Fitting a minibinder to a pentatricopeptide repeat protein

The helical site on this pentatricopeptide repeat-containing protein mixes aromatic and aliphatic side chains with charged ones. A binder must cover the oily patches without leaving charges stranded away from water. Here a 94-residue minibinder faced that problem through rounds of substitution, each made on the best design so far, the current lead. All structures and effects on binding came from computation, not experiment.

Target sequence: MRLQGRKPDAGLFGKLIVGLCDAGRAVEAANYLDEMVLAGIEPNRVTWSLHARINNSVLTALCAKGELDRAFRMYQSTRTRSISTEPATFHLLVESFSKTNNIEKAAHVMLDMLAERCIPEQETWDVVISGYWSKKKVRQEAEETWNQLAVS

Starting binder sequence: SKIIKDKKLLNEFLDIAEKSFLKLIKKYDDEEIIDYIKEFISILKKDNPDIKKKIKELIKKIKKKYDKNPDKRKAYDKLFAFIKALILILYINK

The two are predicted to dock like this:
Amino acid sequence: MRLQGRKPDAGLFGKLIVGLCDAGRAVEAANYLDEMVLAGIEPNRVTWSLHARINNSVLTALCAKGELDRAFRMYQSTRTRSISTEPATFHLLVESFSKTNNIEKAAHVMLDMLAERCIPEQETWDVVISGYWSKKKVRQEAEETWNQLAVS
Amino acid sequence: SKIIKDKKLLNEFLDIAEKSFLKLIKKYDDEEIIDYIKEFISILKKDNPDIKKKIKELIKKIKKKYDKNPDKRKAYDKLFAFIKALILILYINK
Repeated sequence: MRLQGRKPDAGLFGKLIVGLCDAGRAVEAANYLDEMVLAGIEPNRVTWSLHARINNSVLTALCAKGELDRAFRMYQSTRTRSISTEPATFHLLVESFSKTNNIEKAAHVMLDMLAERCIPEQETWDVVISGYWSKKKVRQEAEETWNQLAVS
Repeated sequence: SKIIKDKKLLNEFLDIAEKSFLKLIKKYDDEEIIDYIKEFISILKKDNPDIKKKIKELIKKIKKKYDKNPDKRKAYDKLFAFIKALILILYINK
């Protein structure tokens, strides 16, 4: 897409970005989403749903390609910009972080799910619990975590 | 120490978490561990001023059983993993 000498809108970016996600070209889609943000193209009353679709498509594509560090940074940006995260995207992020032993990131996303009244399904819980089972000294860590919380 | 204030939402979240763990622990066929899960979930659902004390007492009780039953340590490790997951999610400071 050429941006020189023209002011692209969210519709033009959306068509390109979603198409790249559908083609499995997650990194290119994420690069164009970064360009959209840098160009100052922000959601408004009319375009909120389009921005949500664009961001959730990129997050989904990044997770599918295993680009999880970038997915988390993009997720944080999406939250900072107050763009809604779809239930399916929440579940995918939790599963992706749990399967790669990023338990703290998975917990962070699950807390965000609760804040939006999005209840994890049983299959999502299955993956989260399995991720915690892979950590050594889990029994000791549970007691230490509670002791830390009790002090506060 | 942040606690989820929407009691209905918390109970729904805990019910699904309990179902998931019971499914995953089923292969161990251990009624004592099932009882501990139910006790832990009950403590979280009541959300009263002594919740921290009750969780600490439960963890100590489970730890004593863990120490006495080396042949069940795999199942107890999974129980502690569940407890840690819920504590981390519900009480993590931001």

In the starting model, the binder's first helix lay along target Ile119, Trp125, Asp126 and Ile129. Its fourth helix also met Trp125 and extended across target Tyr132 and Trp133, while its third reached target Arg139, Glu143 and Trp146.

With L88K in place in round 1, predicted binding was about the same as for the starting design, which remained the lead. Binder Leu88, in the fourth helix, had rested against target Tyr132. Lysine instead touched target Thr145 and formed a salt bridge with Glu104, apparently an even trade of packing for charge pairing.

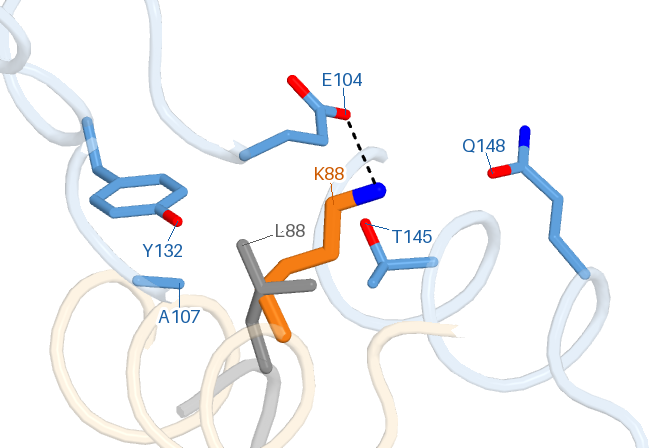
L88K near target Glu104, Tyr132 and Thr145, with the old side chain gray, the new one orange and target residues blue. In every panel, a dashed line is a polar contact in that particular model; the description keeps to bonds found in a majority of the models.

In round 2, the computed effect of D77E was neutral, and it was not kept. Binder Asp77, in the fourth helix, had paired with target Arg139. Glutamate carries the same charge on a longer arm, but the model was too uncertain to show whether the pairing survived.

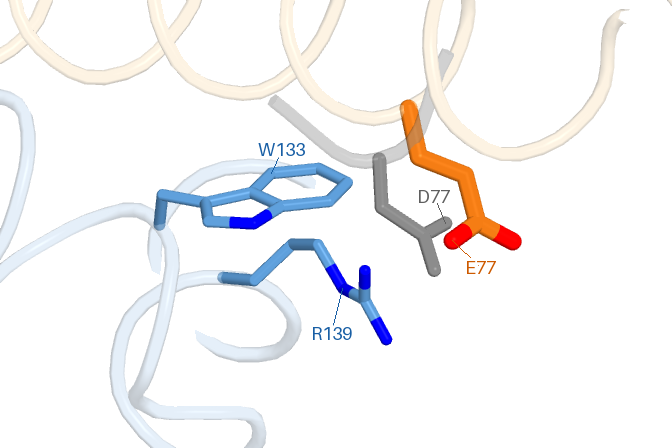
D77E beside target Trp133 and Arg139.

Round 3's L9V+A17F was predicted to harm binding and was dropped. In the binder's first helix, Leu9 had touched target Arg117 and Ile119, and Ala17 had touched target Trp125. The variant could not be placed reliably. Lost reach at position 9 or crowding at 17 could have been responsible.

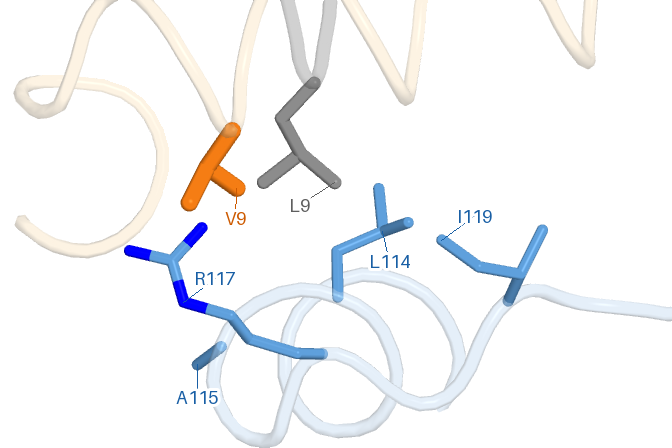
L9V among target Leu114, Ala115, Arg117 and Ile119.

With F21K in round 4, modelled binding was weaker than for the current lead. Binder Phe21, in the first helix, had lain against target Ile129 and Trp133. No dependable structure emerged, but a charged amine probably suited that hydrophobic patch poorly. Phenylalanine stayed.

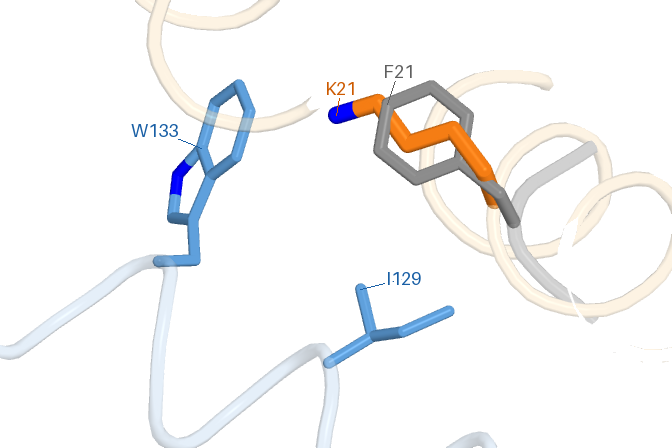
F21K beside target Ile129 and Trp133.

In round 5, the predicted effect of E12F was detrimental, so it was discarded. Binder Glu12, in the first helix, had only grazed target Ile119. The new ring's position was uncertain, and the contacts did not explain the loss.

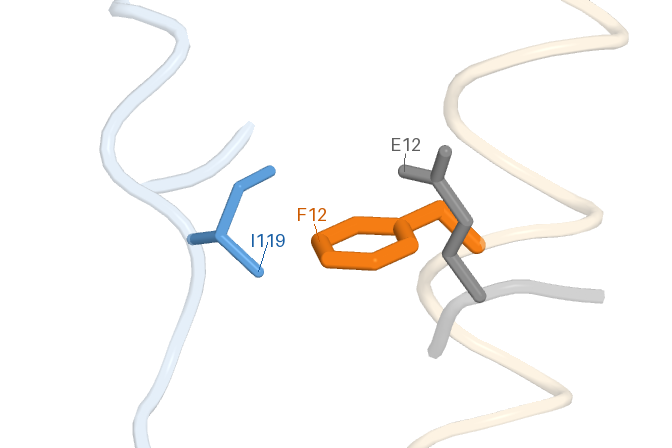
E12F next to target Ile119.

K84I, in round 6, was expected to be neutral for binding and was not adopted. Binder Lys84, in the fourth helix, had formed a salt bridge with target Glu141 while sitting near the like-charged Lys135. Isoleucine packed against target Glu141, Ala142 and Thr145. Removing attraction and repulsion together may have left the balance unchanged.

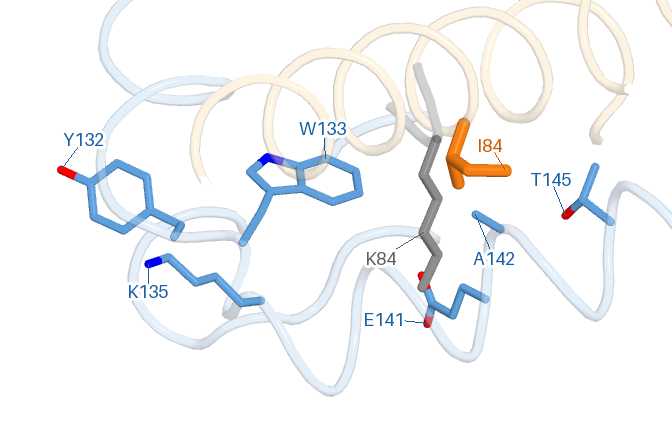
K84I among target Tyr132, Lys135, Glu141, Ala142 and Thr145.

With L86H in round 7, predicted binding weakened, and leucine was retained. Binder Leu86 had pressed on target Trp125 from the fourth helix. The variant's geometry was unresolved, though polar histidine was plausibly a poorer partner for the indole ring.

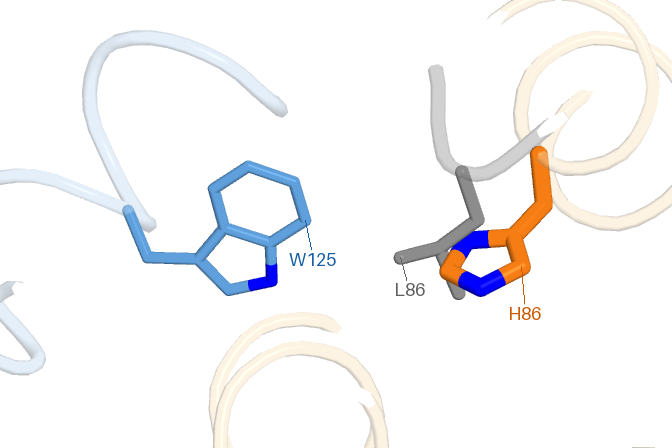
L86H beside target Trp125.

In round 8, the computed effect of K78L was unfavorable, and the lead stood. Binder Lys78, in the fourth helix, had leaned on target Trp133. Leucine could not be positioned with confidence. Aromatic rings attract cations, so lysine's charge or reach may have mattered more than added hydrophobicity.

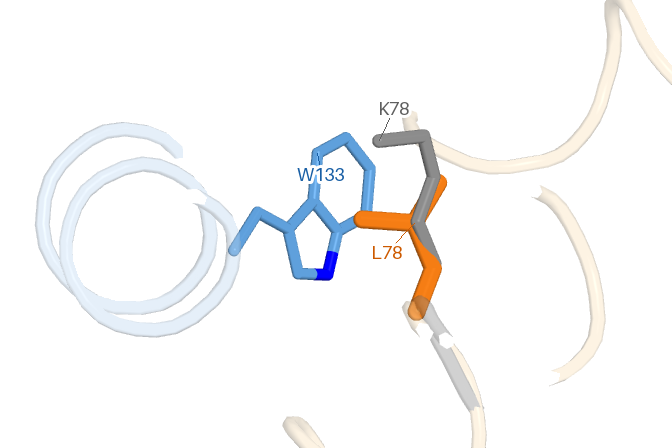
K78L laid onto the earlier design's pose, beside target Trp133.

K78R, in round 9, was predicted to be neutral and was not carried forward. Binder Arg78 lay against target Trp133 as lysine had. Together with the leucine result, this suggested a preference for a long, positive side chain.

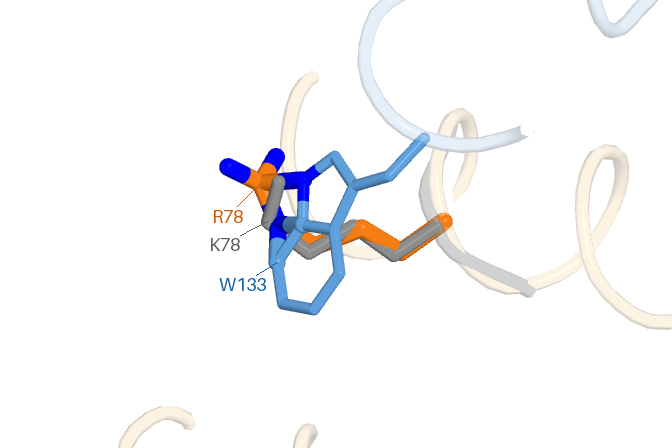
K78R next to target Trp133.

With I55F in round 10, modelled binding roughly matched that of the current lead, which stayed. Both side chains at this third-helix position contacted target Trp146. Binder Lys52 lost its hold on that tryptophan, so the larger ring may merely have redistributed contacts.

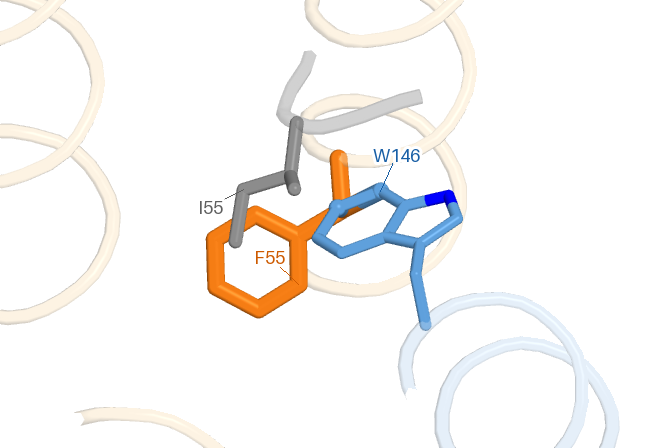
I55F beside target Trp146.

In round 11, the predicted effect of A17V was detrimental, and it was rejected. Binder Ala17 had sat directly against target Trp125. Valine gave no trustworthy arrangement, but its branched side chain may have crowded the ring, consistent with the earlier variant containing phenylalanine here.

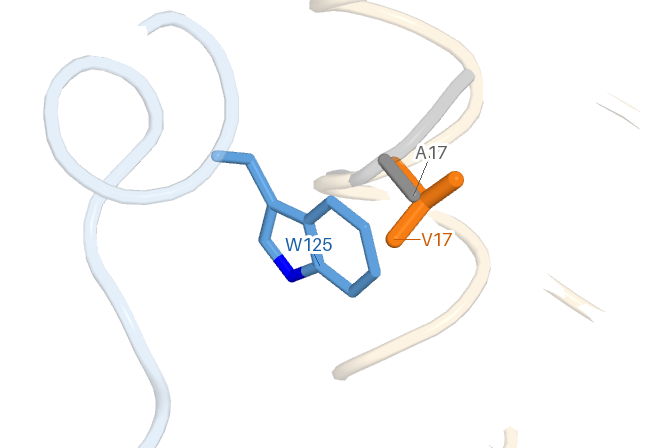
A17V next to target Trp125.

A85I, in round 12, was predicted to benefit binding greatly, and the variant became the current lead. Binder Ala85, in the fourth helix, had reached only target Tyr132. Isoleucine kept that contact and extended to target Ile103, Trp125, Val128 and Ile129. It probably filled a hydrophobic hollow that a methyl group had left mostly empty. Contacts around target Trp146 also shifted, with binder Ile59 and Phe80 replacing Lys52 and Ile55.

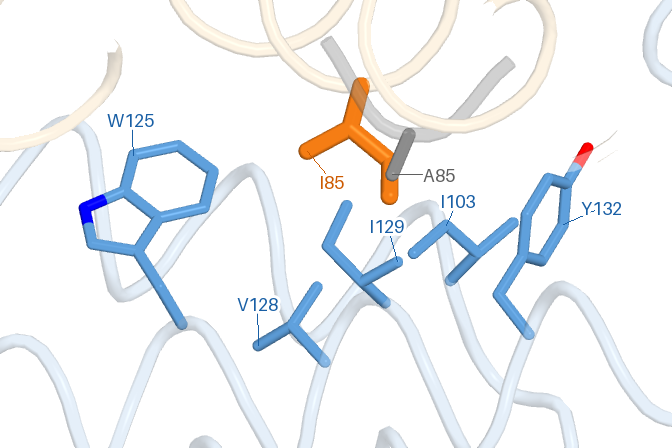
A85I among target Ile103, Trp125, Val128, Ile129 and Tyr132.

With L88K tried again in round 13, computed binding was about the same as for the new lead, so leucine stayed. Binder Leu88 now touched target Ile103, whereas lysine again paired with target Glu104. The bridge from binder Lys63 to target Glu143 disappeared as one from binder Lys23 to target Asp126 returned, suggesting another even exchange.

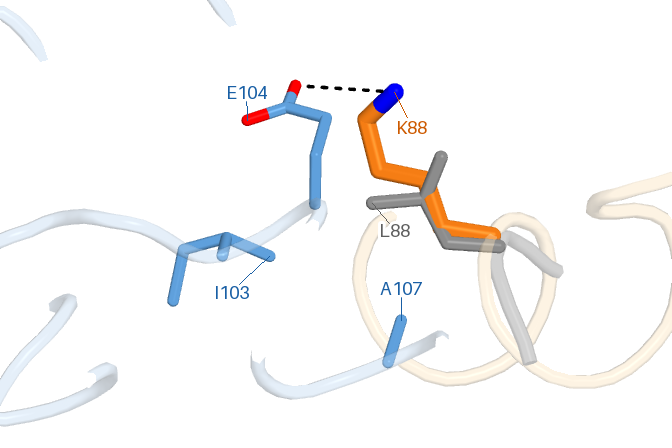
L88K near target Ile103, Glu104 and Ala107.

In round 14, the modelled effect of D6G was detrimental, and it was set aside. Binder Asp6, in the loop before the first helix, had formed a salt bridge with target Arg117. Glycine made no lasting contact. Losing the charge pair was the likely cost, perhaps along with a floppier loop.

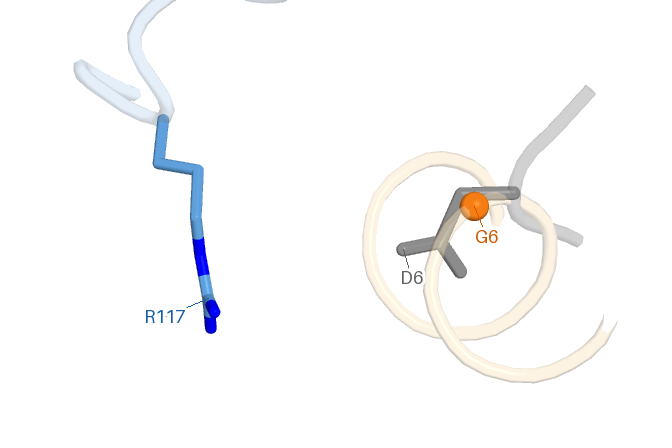
D6G beside target Arg117.

Round 15's A17G+K94Q was predicted to help binding, and both substitutions were kept. Where binder Ala17 had packed against target Trp125, glycine only brushed Trp125 and Ile129, and neighboring binder Ile16 gained contact with the tryptophan. Neither lysine nor glutamine at the binder's terminal position 94 engaged the target steadily. Relief of crowding at 17 would fit the valine and phenylalanine variants, but neither substitution was tested alone, so neither could be credited.

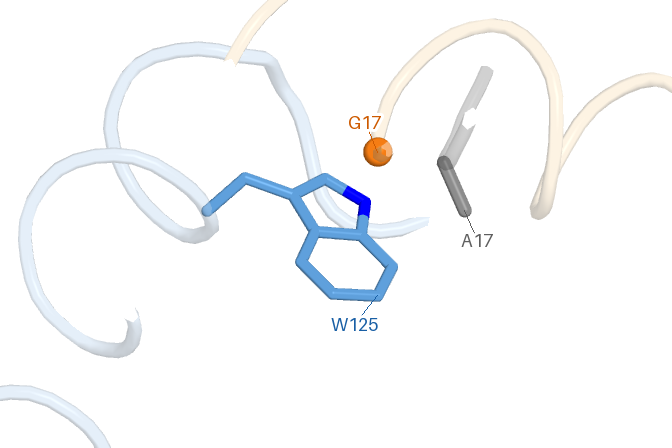
A17G next to target Trp125.

With I16S in round 16, predicted binding was stronger, and this design took the lead. Binder Ile16, in the first helix, had rested on target Glu121, Gln122 and Trp125. Serine instead hydrogen-bonded to Trp125. A small polar group may have suited this partly polar edge better, even though binder Lys23 lost its salt bridge to target Asp126.

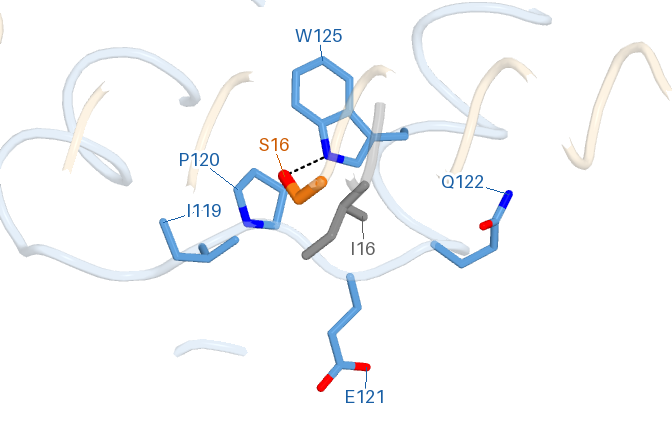
I16S among target Ile119, Pro120, Glu121, Gln122 and Trp125.

In round 17, the computed effect of K23R was favorable, and it was kept. Binder Lys23, in the first helix, had scarcely reached target Gln122. Arginine hydrogen-bonded to Gln122 and restored the salt bridge with target Asp126, probably because its broad guanidinium group can engage several partners at once. Binder Ser20 also regained a hydrogen bond to the backbone of target Asp126, while giving one up to Gln122.

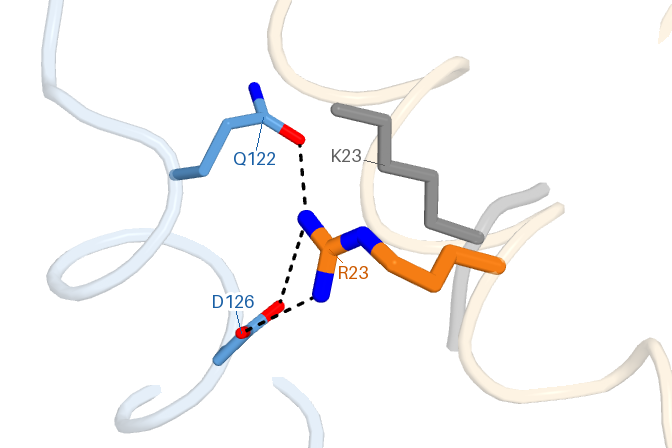
K23R beside target Gln122 and Asp126.

The best design overall carried I16S+A17G+K23R+A85I+K94Q. It was predicted to bind far better than the starting design, with a confidently modelled interface.

Final binder sequence: SKIIKDKKLLNEFLDSGEKSFLRLIKKYDDEEIIDYIKEFISILKKDNPDIKKKIKELIKKIKKKYDKNPDKRKAYDKLFAFIKILILILYINQ

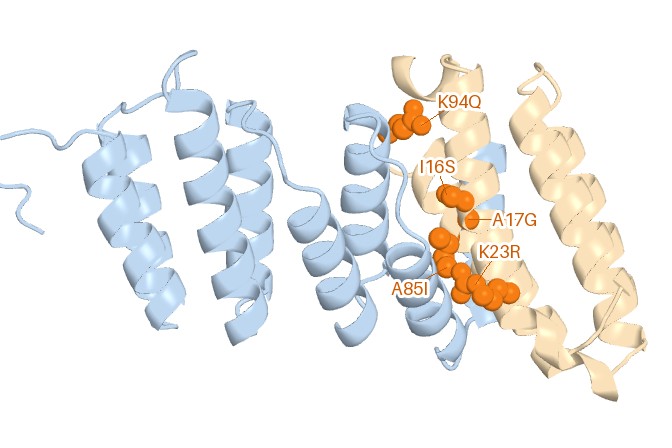
The whole final complex, with the target pale blue, the binder pale orange and side chains that differ from the start as orange spheres.

The predictions favored, above all, a hydrophobic side chain at binder position 85 large enough to reach target Ile103, Ile129 and Tyr132, as isoleucine did. Around it, binder Phe13, Phe82, Leu86 and Ile89 covered target Trp125, and binder Phe21 covered target Ile129 and Trp133. The polar replacements tried at 21 and 86 were disfavored. Added bulk did not help everywhere: binder position 17 appeared to need alanine or glycine, and phenylalanine at 12 was best avoided.

Around that core, the predictions favored matched polar partners: binder Ser16 for target Trp125, binder Arg23 for target Gln122 and Asp126, and binder Asp6 for target Arg117. Beside target Trp133, they preferred lysine or arginine to leucine at binder position 78. Binder positions 55, 77, 84 and 88 tolerated the alternatives tried, with no predicted gain.